# Side-chain swaps in a minibinder against an HU family DNA-binding protein

The target is an HU family DNA-binding protein from Thermoleophilia.

Target sequence: MSSRPRSGCSSSVRGPARAPPRARAPHVPRPPAVLVSPRPSWTRIGKQTQEEERVTKAEVVDQVAAEADLSKNDAGEAVDAVLKVIEDALARGGEVNFTGFGKFTVAERGARQGVNPQTGEKIQISASKVPRFSAGSALKKSVKS

Starting binder sequence: SRKEFLKILANIFATAIPILEDMAKNTKNPKEKKRYERIIKILRRTLKKVDEKIEELDKENHQ

The two are predicted to dock like this:
């Protein structure tokens, strides 16, 4: 019977007894957000991509607070709550109908059969689900055609 | 108009409240349940303020 090797546990590992290097590297600090310079004037030309007039969530909250005479904190929590309701209802396959504004639904692109034009065989195109917003008549009138 | 905007806002909050109540009832996470209940209280206060503002605007238009 051959002798079996011992467990290879060697305790002679001495590692790094050296003094640690300085713990700090003078890495580049994170630049402040304002370090980005204004864009050159040629990128401000609005003829091709004029989407700089988008309203942000923070601006929506400010306007809701002003119009409804609410604190910004209360308006912000209300806006967040509405968005959460919509997200969760659609995730469960439900709908949210805001009378006078529109409704949020889940639309389904139906499964259908296609035809391979080379072989004539039928192929299956699977169904998918997408969120959809359908504007109410009052909102459509506000958006002039 | 400002009044029509407030009416839409009131309807949005009034629609959201029962949905949130259902989510609070069905959640198994007690921290999320407390969060939903706090939000419901905020929406109810907010809806009341919006309704009061609508009534103020209706009284101004009466004259």
């Amino acid at each position: 019977m051959s002798s079996r090797p011992r467990s290879g546990c060697s305790s002679s590992v001495r590692g790094p007894a050296r003094a640690p290097p300085r713990a700090r590297a003078p890495h580049v600090p994170r630049p402040p957000a304002v370090l980005v310079s204004p864009r050159p004037s040629w990128t401000r030309i609005g003829k091709q991509t004029q989407e700089e007039e988008r309203v942000t969530k923070a601006e929506v909250v400010d306007q809701v607070a002003a119009e409804a005479d609410l604190s910004k904190n209360d308006a912000g929590e209300a806006v967040d709550a509405v968005l959460k309701v919509i997200e969760d209802a659609l995730a469960r396959g439900g709908e949210v109908n805001f009378t006078g504004f529109g409704k949020f639904t889940v639309a389904e692109r139906g499964a259908r059969q296609g035809v391979n034009p080379q072989t004539g065989e039928k192929i299956q195109i699977s169904a998918s689900k997408v969120p959809r917003f359908s504007a109410g008549s009052a909102l459509k009138k506000s958006v002039k055609s | 108009s400002r009044k029509e905007f407030l009416k839409i806002l009131a309807n949005i909050f009034a629609t959201a409240i029962p949905i949130l109540e259902d989510m609070a009832k069905n959640t198994k996470n007690p921290k999320e349940k407390k969060r939903y209940e706090r939000i419901i209280k905020i929406l109810r206060r907010t809806l009341k303020k919006v309704d009061e503002k609508i009534e103020e605007l209706d009284k101004e238009n009466h004259q």

All structures and binding effects here are model predictions, and experiments might show something different.

## F5→Y and L9→Q

The first candidate carries F5→Y and L9→Q in binder helix 1 and ranks worse than the start, which remains the running best. Originally, F5 rests against target E67 and L9 against target V64. The candidate cannot be placed reliably, so its contacts are unknown. Both swaps add polarity, and glutamine may be a poor partner for the nonpolar valine.

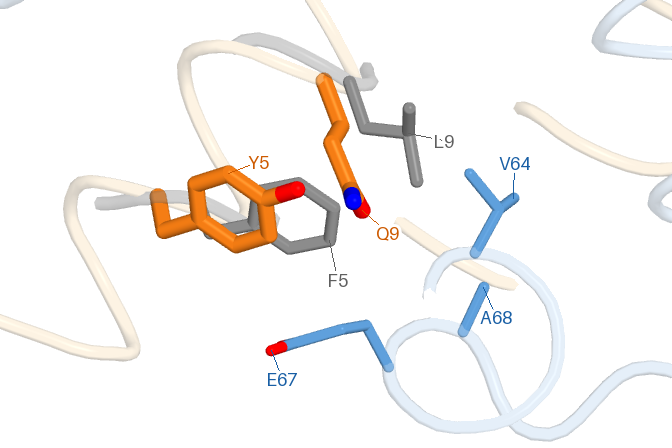
F5→Y and L9→Q, with old side chains in gray, new ones in orange, and target V64, E67 and A68 in blue. These views use one predicted model apiece and draw its polar contacts as dashes; the description keeps to bonds found in a majority of the models.

## N11→Y and M23→R

With N11→Y and M23→R in helix 1, computed binding goes down. Tyrosine replaces a hydrogen bond to the backbone of target T99 with simple packing. Binder M23 lies against target D88; arginine hydrogen-bonds to that residue's backbone but also brings its positive charge up against target R92. Repulsion is a plausible cost, although the two swaps are not separated.

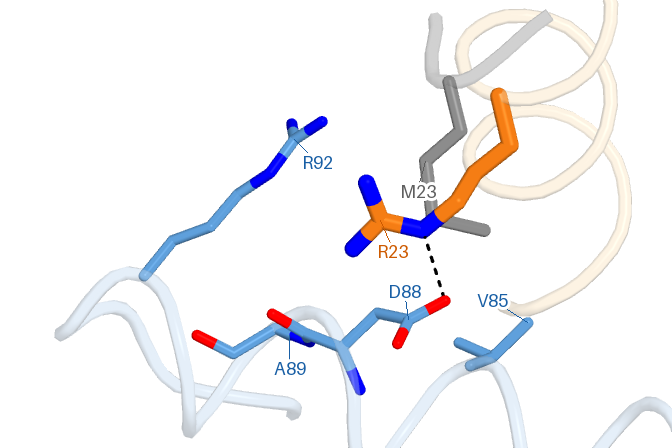
M23→R beside target V85, D88, A89 and R92.

## N11→L and A16→I

The pair N11→L and A16→I is predicted to be tolerated, ranking about level with the start, and is not kept. Binder L11 gives up the hydrogen bond to target T99 and touches F98 instead. Isoleucine extends position 16 from target V85 to V82 and F98, while binder F5 gains target Q63. The added packing may merely offset the lost bond.

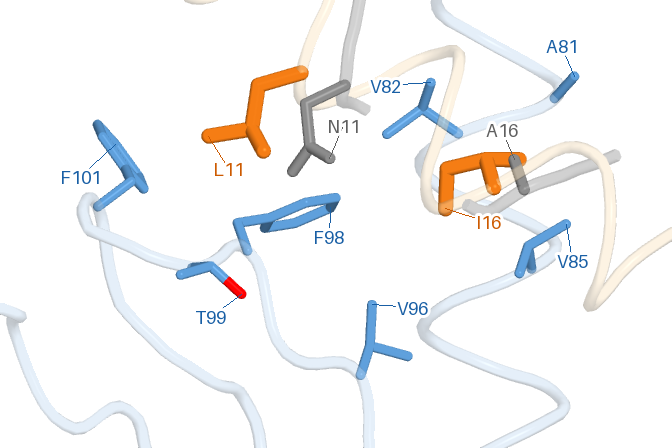
A16→I and N11→L near target V82, V85, F98 and T99.

## L6→Q and L9→M

The modelled interface deteriorates with L6→Q and L9→M. Binder L6 sits against target E67 and A68, whereas glutamine makes a hydrogen bond to the E67 backbone. Methionine shifts the contact of position 9 from target V64 to A68. The original leucines seem to fit this target helix better, though either swap could account for the loss.

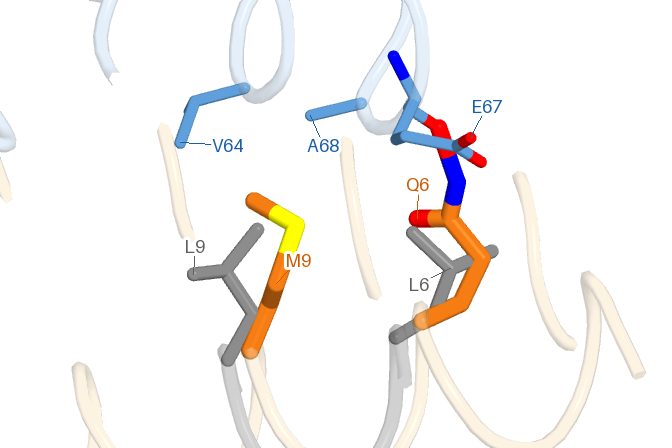
L6→Q and L9→M facing target V64, E67 and A68.

## M23→Q and V50→R

Combining M23→Q in helix 1 with V50→R in helix 2 is predicted to be damaging. Glutamine only grazes target D88 and R92, giving up methionine's packing against D88. Binder V50 has marginal contact with target A68, and arginine finds no lasting partner. The reduced packing at position 23 is the more visible change and may contribute.

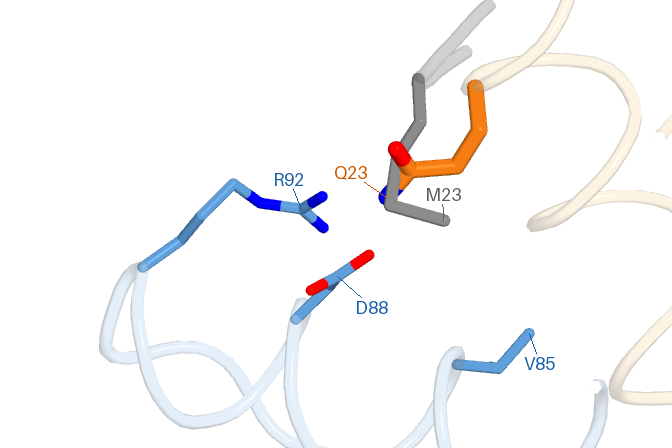
M23→Q beside target V85, D88 and R92.

## L6→Y and D22→E

A candidate with L6→Y and D22→E ranks worse. Tyrosine lies against target E67 and adds hydrogen bonds to it, but lacks leucine's contact with target A68. Binder D22 forms a salt bridge with target R92, which the longer glutamate fails to keep despite having the same charge. The new hydrogen bonds apparently do not cover the pair's costs.

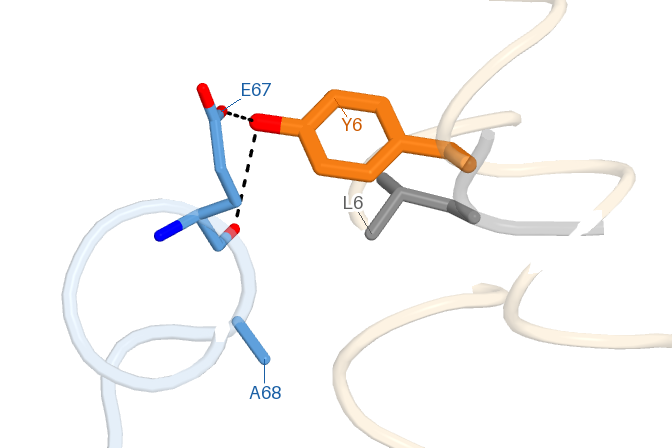
L6→Y next to target E67 and A68.

## F5→L and A16→F

Computed binding goes down sharply with F5→L and A16→F. In the running best, F5 meets target E67 and the small A16 meets target V85. The candidate has no dependable modelled arrangement, so contacts cannot explain the drop. One possibility is that a rigid aromatic ring is too bulky for the space at position 16.

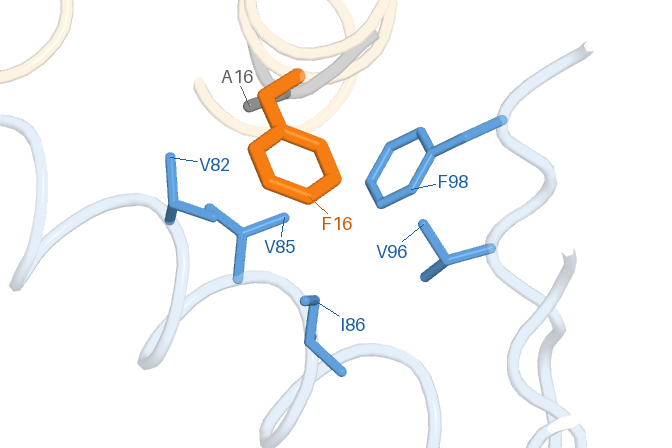
A16→F among target V82, V85, I86, V96 and F98.

## I8→L and D22→S

The swaps I8→L and D22→S leave the ranking essentially unchanged and are not carried forward. Leucine preserves isoleucine's contact with target F101, while serine loses the salt bridge to target R92. That bridge therefore looks dispensable, which suggests that L6→Y may have been the costlier partner of D22→E.

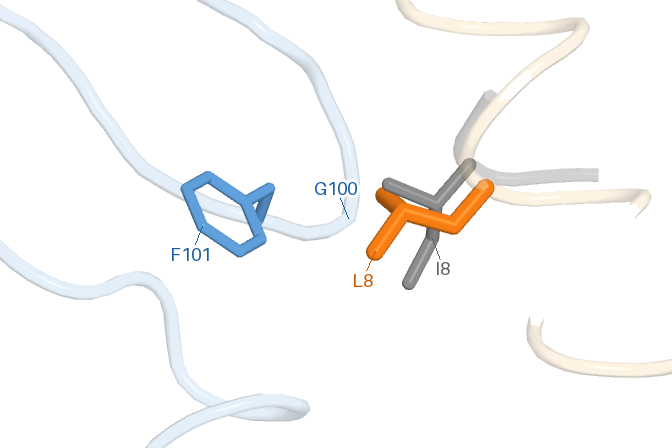
I8→L near target G100 and F101.

## N11→G and L43→K

Together, N11→G and L43→K are predicted to be severely damaging. Binder N11 normally bonds to the backbone of target T99, and L43, in helix 2, covers target A78 and A81. The new complex is too uncertain to read. Lysine could bury a charge against those alanines, and glycine could destabilize helix 1, but both explanations are inferences.

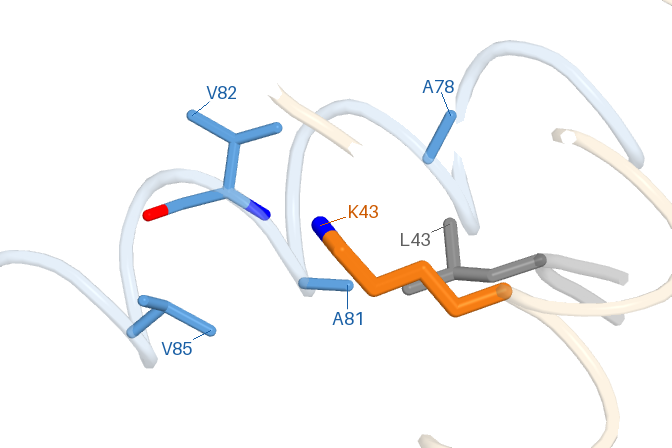
L43→K facing target A78, A81, V82 and V85.

## R2→A and D22→S

Computed binding holds roughly steady with R2→A and D22→S, so the start remains the running best. Binder position 2 only brushes target E67, whether it holds arginine or alanine. Serine again removes the salt bridge to target R92 without an evident penalty, supporting a minor role for binder D22.

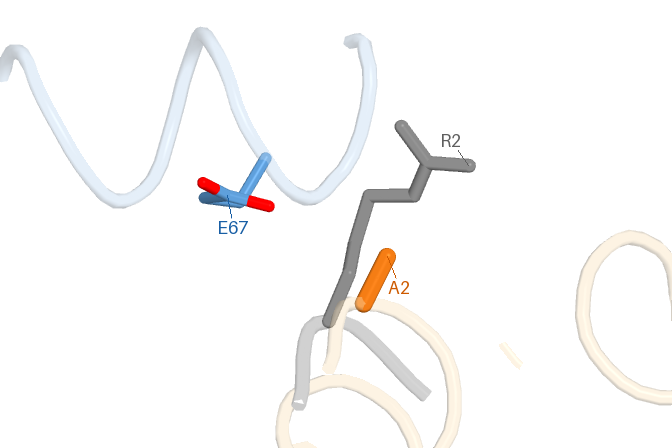
R2→A beside target E67.

## R2→E and L9→I

With R2→E and L9→I, the modelled interface deteriorates. Glutamate turns a glancing contact with target E67 into a close approach of negative charges. Isoleucine, which branches nearer the backbone than leucine, hardly reaches target V64. Repulsion, looser packing or both could underlie the decline.

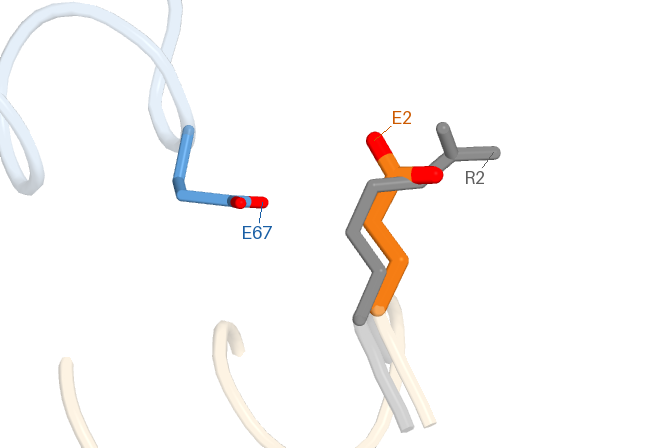
R2→E beside target E67.

## I8→T and M23→W

The candidate carrying I8→T and M23→W ranks better and becomes the running best. Threonine keeps the contact with target F101. Where methionine meets target D88 alone, tryptophan spreads across V85, D88, A89 and R92. Its broad, uncharged ring seems suited to this helical surface of small nonpolar groups and charged side chains, although no candidate isolates its contribution.

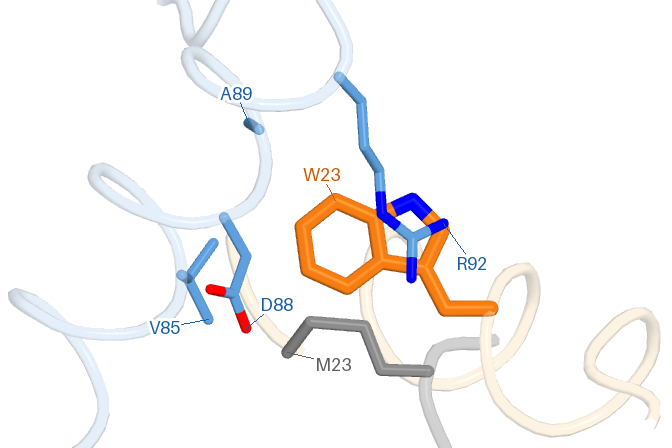
M23→W against target V85, D88, A89 and R92.

## R2→N and L9→H

Adding R2→N and L9→H sends computed binding far down. In the new running best, binder R2 forms a salt bridge with target E67 and hydrogen bonds to the backbone of A66 and E67; asparagine retains only packing against E67. Histidine still touches target V64, but its polar ring may suit valine less well than leucine does.

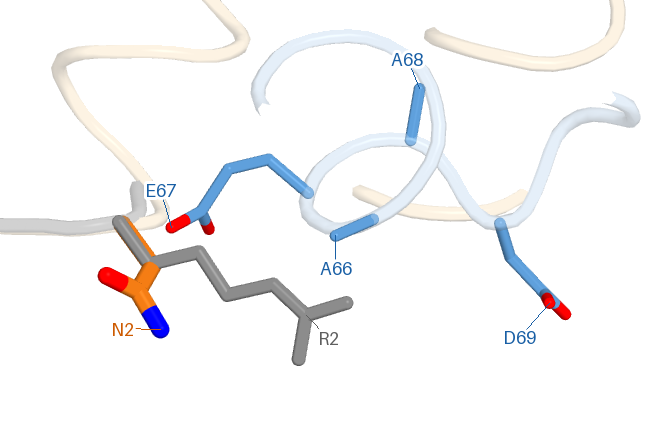
R2→N near target A66, E67, A68 and D69.

## A16→T and I39→D

The modelled interface improves greatly with A16→T and I39→D, and both join the running best. Threonine keeps target V85 and adds V82, perhaps filling space that alanine leaves open. In helix 2, aspartate touches target A81 just as isoleucine does. Elsewhere, binder I42 gains target A78, and binder T8 loses target F101. These modest changes do not explain the size of the gain or show which swap drives it.

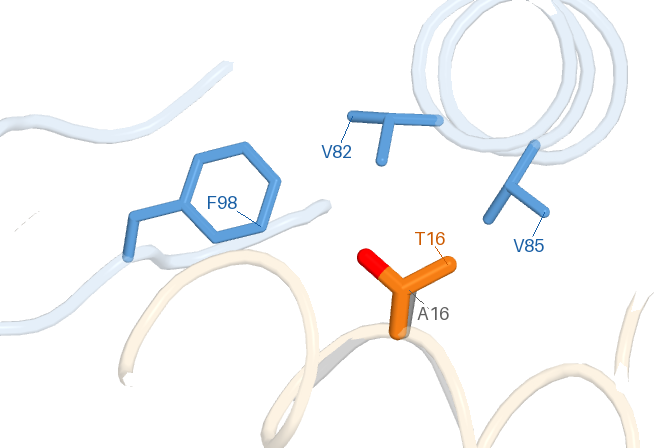
A16→T among target V82, V85 and F98.

## D39→M and R45→K

The helix 2 swaps D39→M and R45→K are predicted to be tolerated, with no clear gain, and are not kept. Methionine retains target A81 and also reaches K84, while lysine preserves arginine's salt bridge with target D74. A negative charge thus appears unnecessary at binder position 39.

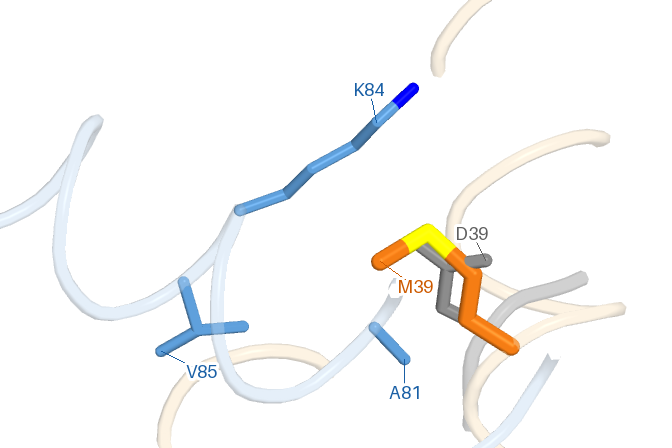
D39→M beside target A81, K84 and V85.

## I12→A and F13→M

With I12→A and F13→M in the middle of helix 1, the candidate ranks worse. Alanine keeps target F98 but loses V82, and methionine only skims target A78 and V82, where phenylalanine sits closely. Binder T16 also loses target V82, and binder I42 loses target A78. The larger original side chains probably support the surrounding packing as well as their own.

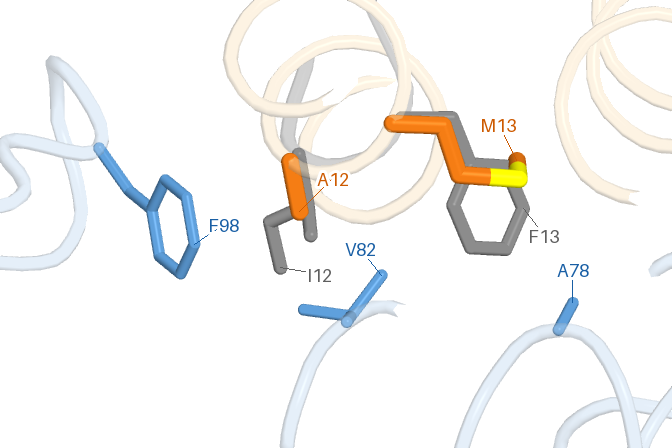
I12→A and F13→M facing target A78, V82 and F98.

## T46→A and K53→Q

The pair T46→A and K53→Q in helix 2 is predicted to be advantageous and is carried forward. Alanine stays against target L70 but releases A78. Unlike K53, which only brushes target E67, glutamine settles against A68 and D69. Binder K49 moves its salt bridge from target D74 to D69 and also bonds to the D69 backbone. A closer fit to this target loop may explain the joint gain.

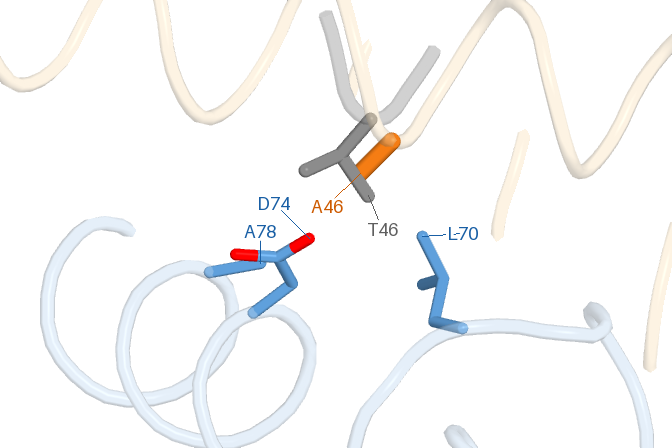
T46→A near target L70, D74 and A78.

## Y36→L and Q53→K

Computed binding goes down with Y36→L and Q53→K, leaving the running best unchanged. Binder Y36, in helix 2, hydrogen-bonds to target R92, whereas leucine makes no persistent contact. Restoring K53 gives up the packing against target A68 and D69, and binder K49 loses its bonds to D69. This is consistent with Q53 helping at the loop, though the missing tyrosine may also matter.

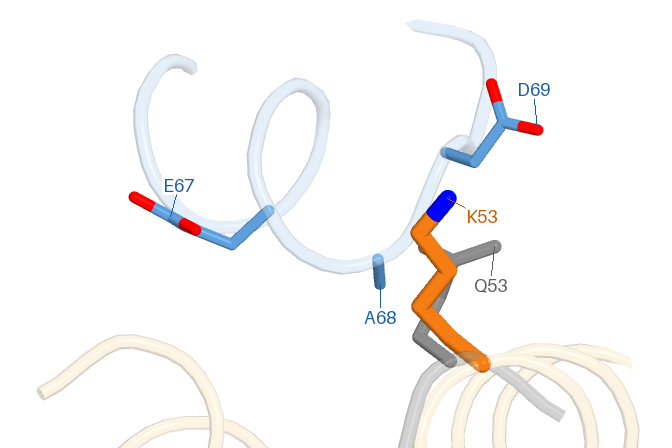
Q53→K beside target E67, A68 and D69.

## The overall best design

The best design combines I8→T, A16→T, M23→W, I39→D, T46→A and K53→Q. It ranks far better than the start, and its interface is predicted with confidence.

Final binder sequence: SRKEFLKTLANIFATTIPILEDWAKNTKNPKEKKRYERDIKILRRALKKVDEQIEELDKENHQ

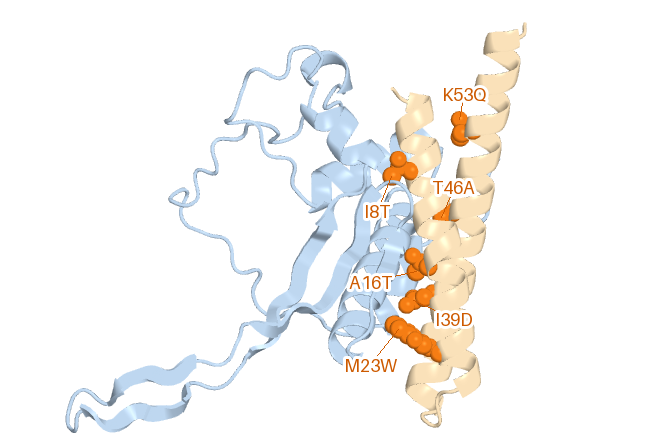
The final complex, with the target in pale blue, the binder in pale orange and side chains that differ from the start as orange spheres.

## What this target wants from a binder

The predictions favor a largely nonpolar core, with binder I12, F13, T15, I19, L20 and L43 covering target A78, A81, V82, V85 and F98. Binder F5, L6 and L9 extend the interface over target V64, E67 and A68, and every candidate that replaces one of them ranks worse. A modest side chain such as threonine appears to suit position 16, and a broad aromatic ring position 23.

Around that core, the favored design pairs binder R2 with target E67, binder Y36 with target R92, and binder K49 and Q53 with target D69, alongside a small residue at position 46. Binder positions 8, 22 and 39 appear more permissive.

The predictions disfavor polar replacements for binder L9, smaller side chains at 12 and 13, phenylalanine at 16, glycine at 11 together with lysine at 43, and like charges next to target E67 or R92. Because all swaps come in pairs, each single-position preference remains an inference.